The binder covers a strand edge and the neighboring loops and short helices of a general stress protein FMN-binding split barrel domain-containing protein from Rhodobacterales. It is a 70-residue minibinder that meets this surface with its second strand and first helix. All structures and binding effects described here come from computation, and none has been measured.

Target sequence: MADVDQLNSNPESALYDALNDTRTGMLGLKGSEQHMQPMTHFADQDAGKIRFVTARDTDLAQALTVNLTVKQAARFTVVSKGQDFHACIDGTLEQVVDPQTLKDLWSPVLGAWFDGGPEDPDVVLLEFTPTEAAMWASTGNPLRFGYEIAKANMNDDAKPDLGSHVVHTFAPAKLAHSAA

Starting binder sequence: MKKYRGYVVLNDNPKLRFRDVSPEEVLRYLEKLFADKPVEKLTVRFEGDDEKTAKEMAKFIAEKLLEKLR

Predicted starting complex, target first:
């Protein structure tokens, strides 16, 4: 269930809570002629990352290995199960070879799609770093819903006050005290 | 087992970033990813907890890639 007060006061926590309560969204590269595709996501708020696991022979993974720009601008969208939270997240997408992170994400479900396990070079870890997100949350309160609809129907100037829309800019993507 | 982080750039491809990897893991990934590709330009940079061995690892990877990817 979406939390309108959380979205207004702490949009990053609202986003990551919603990401942890969903399983898939649509991921794509900005400026690409290819359609966005459904991807299972793994959110990590502490790292400021949204991760994906896919096969190397997919169009998206292949696009990330071609000689394009230095940064791969990307977009990821999610809708909550109850359809009371929507997010359109802009950021950067990259492939990272990190066997330990893949092991930590690994599950029987991923094992069913990837016979070689988390160390198989054909298994690709993608990391999305958010830079900006537009988010919408709406109330699940039936009494508030009914009141606002009745008020709007009785007053030509009134619109239902049932939710919130926030555009949030994330801090630049760097690890605090990055060690080289 | 020593672990490293760094990147490899072959020709004009985007950086391929490695995190928490061993030399064997890097070579296995690169051999598969870049099989049969000519090497025109190669940049290899790695870091680790021990700067001396990280430099040696980067040299090892570069030498093995030039040997195998010709």
């Amino acid at each position: 269930m979406a939390d309108v007060d959380q979205l207004n006061s702490n949009p990053e926590s609202a986003l990551y809570d919603a990401l942890n309560d969903t399983r898939t969204g649509m991921l794509g590269l900005k400026g690409s002629e290819q359609h966005m595709q459904p991807m299972t996501h793994f959110a990590d708020q502490d790292a400021g990352k949204i991760r994906f696991v896919t096969a190397r022979d997919t169009d998206l993974a292949q696009a990330l290995t071609v000689n394009l720009t230095v940064k791969q601008a990307a977009r990821f969208t999610v809708v909550s199960k109850g359809q009371d939270f929507h997010a359109c997240i802009d950021g950067t997408l990259e492939q990272v070879v990190d066997p330990q992170t893949l092991k930590d994400l690994w599950s029987p479900v991923l094992g069913a799609w990837f016979d070689g396990g988390p160390e198989d070079p054909d298994v690709v870890l993608l990391e999305f770093t958010p830079t900006e997100a537009a988010m919408w949350a709406s109330t699940g309160n039936p009494l508030r819903f009914g009141y606002e609809i009745a008020k709007a129907n009785m007053n030509d100037d009134a619109k239902p006050d049932l939710g919130s829309h926030v555009v949030h800019t994330f801090a630049p993507a760097k690890l605090a005290h990055s060690a080289a | 087992m020593k672990k490293y982080r760094g990147y490899v750039v072959l020709n004009d491809n985007p950086k391929l970033r490695f995190r928490d990897v061993s030399p064997e893991e890097v070579l296995r990934y690169l051999e598969k990813l870049f099989a049969d590709k000519p090497v025109e330009k190669l940049t290899v940079r790695f870091e680790g907890d021990d700067e001396k061995t990280a430099k040696e690892m980067a040299k090892f990877i570069a030498e093995k890639l030039l040997e195998k990817l010709r």

Every mutation is in the binder, and each design is built on, and compared with, the best design so far.

The first design makes p.Phe18Tyr in the second strand, where the phenylalanine rests against target Val97. Carrying this mutation, the binder is predicted to bind less well than the starting design, which is retained. No reliable pose emerges. The added hydroxyl may be poorly tolerated in a nonpolar contact.

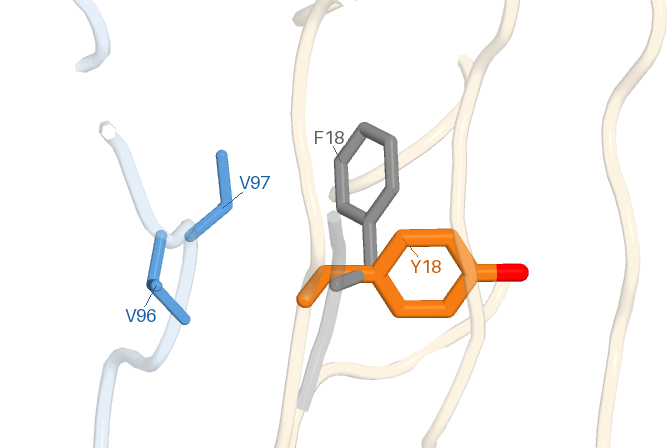
p.Phe18Tyr is overlaid on the earlier pose near target Val96 and Val97, with the old side chain gray, the new one orange and target residues blue. The close-ups each come from a single predicted structure, whose polar contacts are dashed; the text follows the consensus of the predictions, so the two can differ.

In p.Pro14Glu + p.Lys15Arg + p.Arg17Val, Pro14 starts against target Val66, Lys15 has no stable contact, and Arg17 makes a salt bridge with target Glu94 and a backbone hydrogen bond with target Val97. As for this combination, the binder ends up with better predicted binding, and it is carried forward. Glu14 touches target Thr65, while Arg15 hydrogen-bonds to the backbones of target Thr65 and Leu68 and lies against the latter. Val17 keeps the backbone bond without the salt bridge, and binder Lys32 pairs with target Asp120. The new hydrogen bonds plausibly help, though no mutation is tested separately.

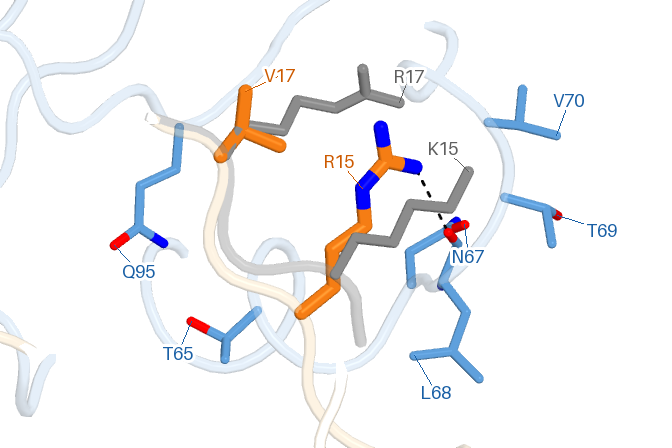
p.Lys15Arg and p.Arg17Val are shown near target Thr65, Leu68, Val70 and Gln95, with the old binder overlaid on the new pose.

The mutation p.Leu16Phe replaces a strand residue that only grazes target Arg56 and Gln95. If it is applied, predicted binding goes up, and the mutation is kept. Phe16 settles against target Thr65, suggesting that the larger ring fills space that leucine leaves open.

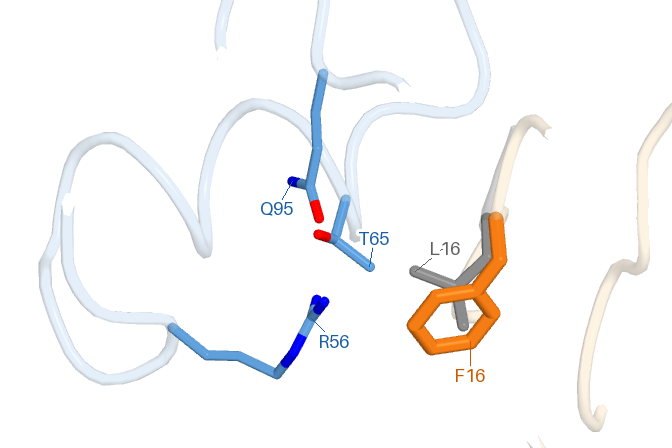
p.Leu16Phe is shown with target Arg56, Thr65 and Gln95.

The design p.Asp20Glu + p.Glu25Arg + p.Tyr29Lys alters Asp20, near the like charge of target Asp98; Glu25, which brushes target Pro99; and Tyr29, which covers target Val97 and Pro121. Taken as a whole, it may well bind far less tightly, according to the model, and is dropped. It has no dependable pose. Loss of the aromatic cover is one possible cause.

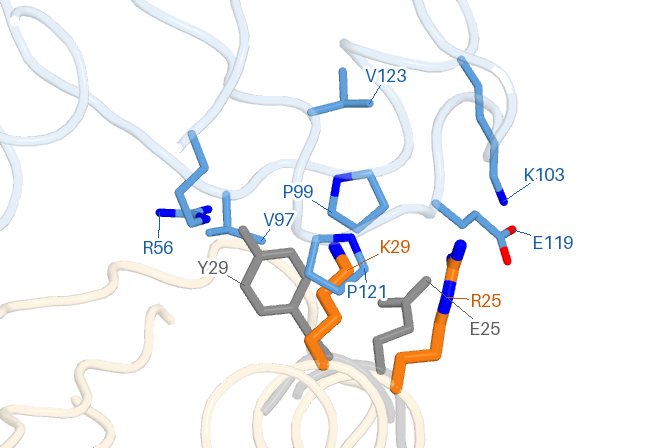
p.Tyr29Lys and p.Glu25Arg are overlaid on the earlier pose near target Arg56, Val97, Pro99 and Pro121.

In p.Leu10Ile + p.Val17Ile + p.Leu33Val + p.Ile61Val, Val17 supplies a backbone bond to target Val97, Leu33 touches target Arg56 and Pro121, and the other two lack stable contacts. This set is modeled as impairing binding and is not kept. Ile17 preserves the bond, but Val33 reaches only Arg56, and binder Lys32 loses its salt bridge to target Asp120. These losses may contribute, though internal repacking could also matter.

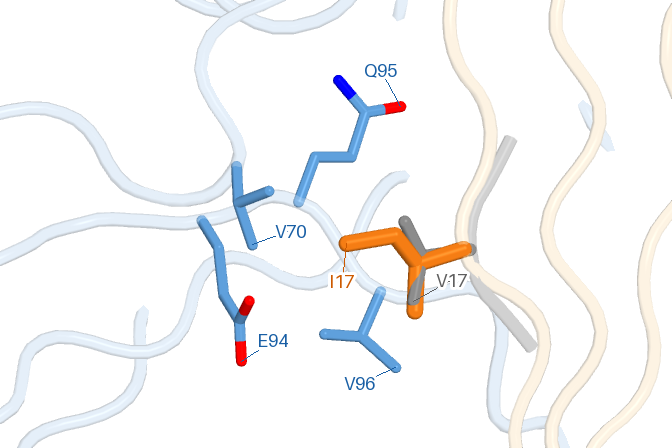
p.Val17Ile is shown with target Val70, Glu94, Gln95 and Val96.

The design p.Met1Gly + p.Asn13Lys + p.Lys55Glu changes two residues without stable contacts, along with Asn13, which skims target Thr65, Val66 and Leu68. The computed verdict is stabilizing for binding, and all three are adopted. Lys13 remains peripheral, and binder Leu33 loses touch with target Pro121, so the contacts do not explain the gain.

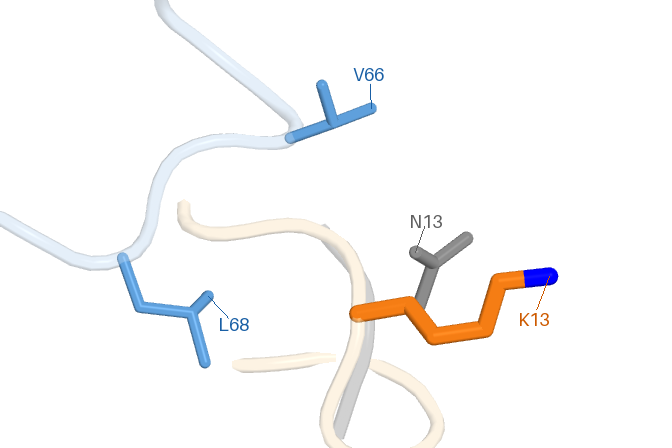
p.Asn13Lys is shown with target Val66 and Leu68.

In p.Asp12Leu + p.Glu25Asp + p.Leu33Ile, Asp12 and Glu25 lightly touch target Leu68 and Pro99, respectively, and Leu33 lies against target Arg56. Carrying these mutations, the binder is impaired in predicted binding, and they are discarded. Leu12 stays marginal, Asp25 rests on Pro99, Ile33 keeps Arg56, and binder Lys32 pairs with target Asp122. However, binder Tyr29 loses a hydrogen bond to Arg56 and binder Glu14 leaves target Thr65, which may outweigh the gains.

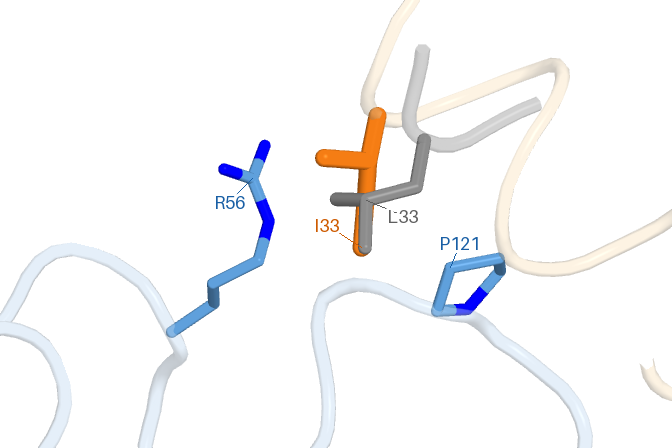
p.Leu33Ile is shown with target Arg56 and Pro121.

The design p.Val9Ile + p.Lys13Glu + p.Leu33Val + p.Pro38Lys involves Val9 and Lys13, both at the fringe near target Leu68; Leu33, against target Arg56; and Pro38, a loop residue without stable contacts. With these changes, the binder ends up binding better in the prediction and becomes the best design so far. The mutated positions keep their contacts. Binder Glu25 now rests on target Pro99, while binder Glu14 loses packing with target Thr65 and binder Tyr29 loses a bond to the target Pro121 backbone. No clear cause emerges, but p.Leu33Val, also part of a rejected design, appears tolerable.

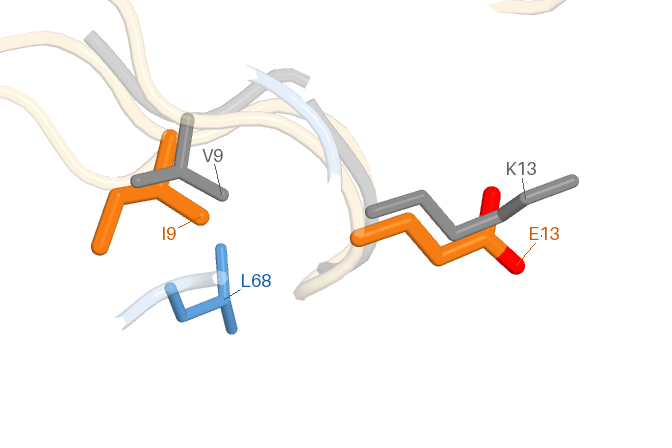
p.Lys13Glu and p.Val9Ile are shown with target Leu68.

In p.Glu14Lys + p.Arg19Met + p.Glu25Phe, Glu14 touches target Val66 and Glu25 touches target Pro99. Arg19 lies along target Val96 and Asp98, bonds to the target Val97 backbone, and forms salt bridges with target Asp98 and Glu127. If these mutations are applied, predicted binding goes down, so they are set aside. Lys14 keeps Val66, Phe25 adds Val97, and Met19 retains the packing and backbone bond. Losing both salt bridges probably costs more than is recovered elsewhere, including a new one between binder Arg5 and target Glu94.

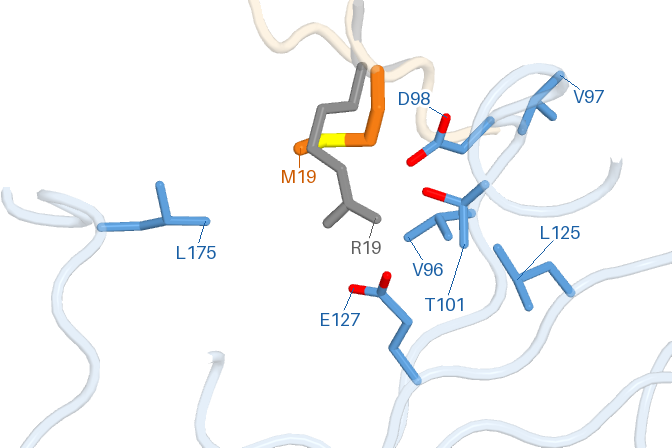
p.Arg19Met is shown with target Val96, Val97, Asp98 and Glu127.

The design p.Phe18Leu + p.Arg19Leu + p.Lys32Met replaces Phe18 on target Val97, Arg19 with its two salt bridges, and Lys32, which pairs with target Asp120 and touches target Pro121. This variant is expected to bind far less tightly and is rejected. The model cannot place it with confidence. Removing an aromatic ring and two positive charges from this acidic surface is a likely explanation.

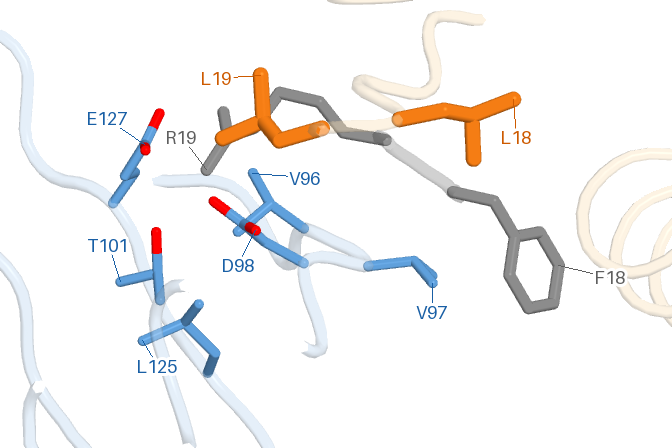
p.Arg19Leu and p.Phe18Leu are shown with target Val96, Val97, Asp98 and Glu127.

The mutation p.Asp20Thr removes a negative charge close to target Asp98. As modeled, it appears to impair binding, and Asp20 stays. Thr20 only skirts target Asp98, Pro99 and Gln100, while binder Val17 gains contact with target Val96. The contacts do not account for the decline, but relieving an apparent repulsion evidently need not help.

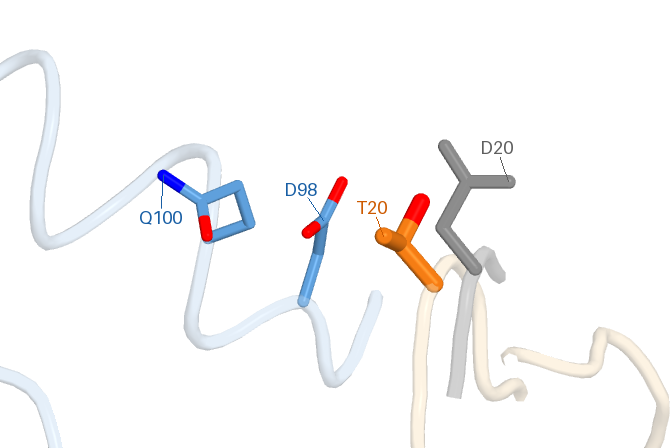
p.Asp20Thr is shown with target Asp98 and Gln100.

In p.Pro23Ala + p.Thr43Glu, neither the first-helix proline nor the third-strand threonine has a stable target contact. The predicted effect on binding is stabilizing, and both mutations are carried forward. The new residues also make no lasting contact, so any benefit is presumably indirect, perhaps through the binder's fold.

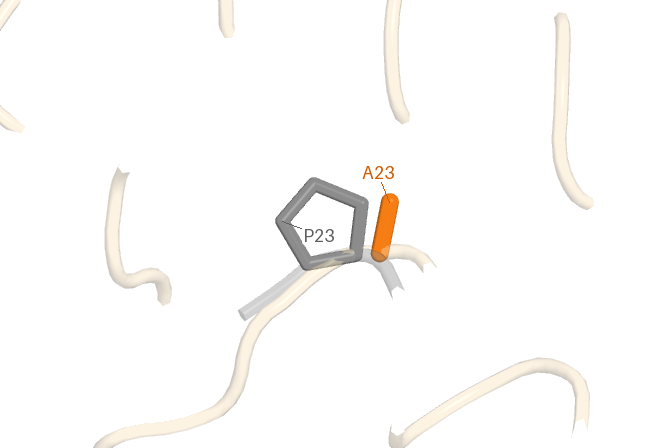
p.Pro23Ala is shown, with no target residue close enough to draw.

The design p.Arg19Tyr + p.Glu25Val replaces the arginine that bridges target Asp98 and Glu127 and the glutamate on target Pro99. Carrying both, the binder is greatly impaired in predicted binding and is not retained. Tyr19 keeps the backbone bond and touches target Asp98 and His177, and Val25 stays on Pro99. Both salt bridges vanish, as do the contacts of binder Glu14 with target Val66 and binder Val21 with Pro99. This again suggests that position 19 needs its charge.

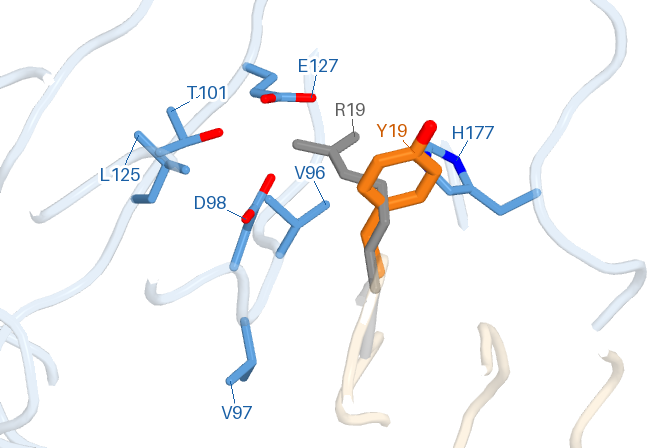
p.Arg19Tyr is shown with target Val97, Asp98, Glu127 and His177.

In p.Glu14Lys + p.Tyr29Glu, Glu14 hydrogen-bonds to target Thr65 and touches target Val66, while Tyr29 covers target Val97 and Pro121. As for this pair, the binder ends up with far worse predicted binding, and neither mutation is kept. No trustworthy pose is found. Since an earlier design with Lys14 holds its pose, suspicion falls on placing a charge against the nonpolar patch beneath position 29.

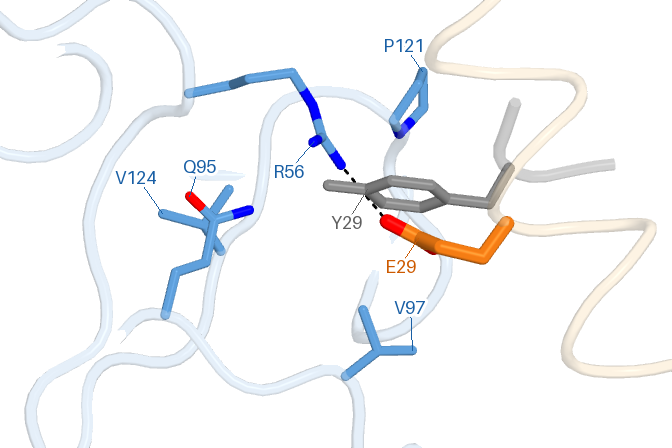
p.Tyr29Glu is shown with target Arg56, Val97 and Pro121.

The design p.Phe16Glu + p.Glu31Ala + p.Lys41Arg changes Phe16, which rests on target Thr65, and two residues without stable contacts. If it is applied, computed binding falls steeply, and it is discarded. Its placement on the target is uncertain. Loss of the ring is the likeliest cause, given the earlier gain from phenylalanine alone.

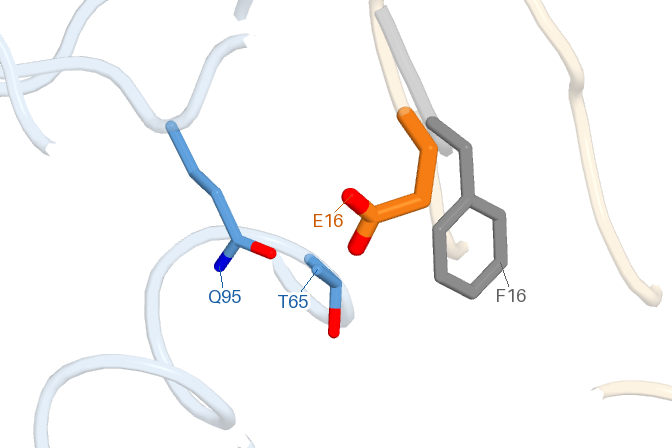
p.Phe16Glu is overlaid on the earlier pose near target Thr65 and Gln95.

The best design overall is the one that adds p.Pro23Ala + p.Thr43Glu. It is predicted to bind far better than the starting design, with a confidently modeled interface.

Final binder sequence: GKKYRGYVILNDEERFVFRDVSAEEVLRYLEKVFADKKVEKLEVRFEGDDEKTAEEMAKFIAEKLLEKLR

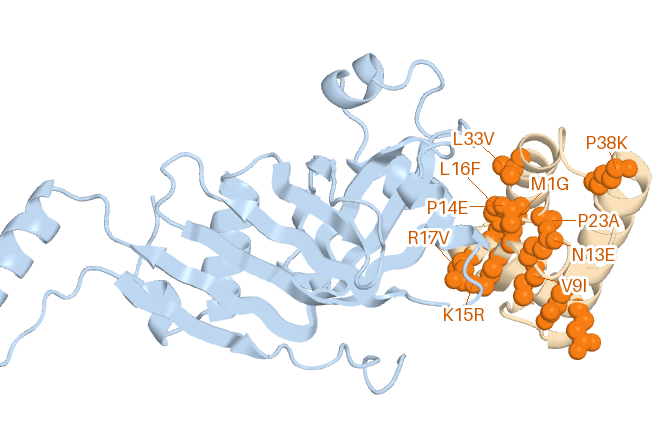
The final complex is shown with the target pale blue, the binder pale orange and side chains that differ from the start as orange spheres.

For this target, the predictions favor a binder strand anchored by backbone hydrogen bonds from positions 17 and 19 to target Val97. They favor Arg19 between target Asp98 and Glu127, Phe16 on target Thr65, Phe18 on Val97, and Tyr29 across Val97 and target Pro121. Glu14 and Arg15, introduced together with Val17, extend the interface to target Thr65 and Val66 and the loop backbone from Leu68 to Val70. On the binder's helix, Lys32 offers a positive charge to target Asp120 or Asp122, and valine suffices at position 33 against target Arg56.

Single mutations argue against tyrosine at binder position 18 and threonine in place of Asp20. Combined mutations, which are less conclusive, argue against uncharged residues at 19 and charged residues at 16 or 29.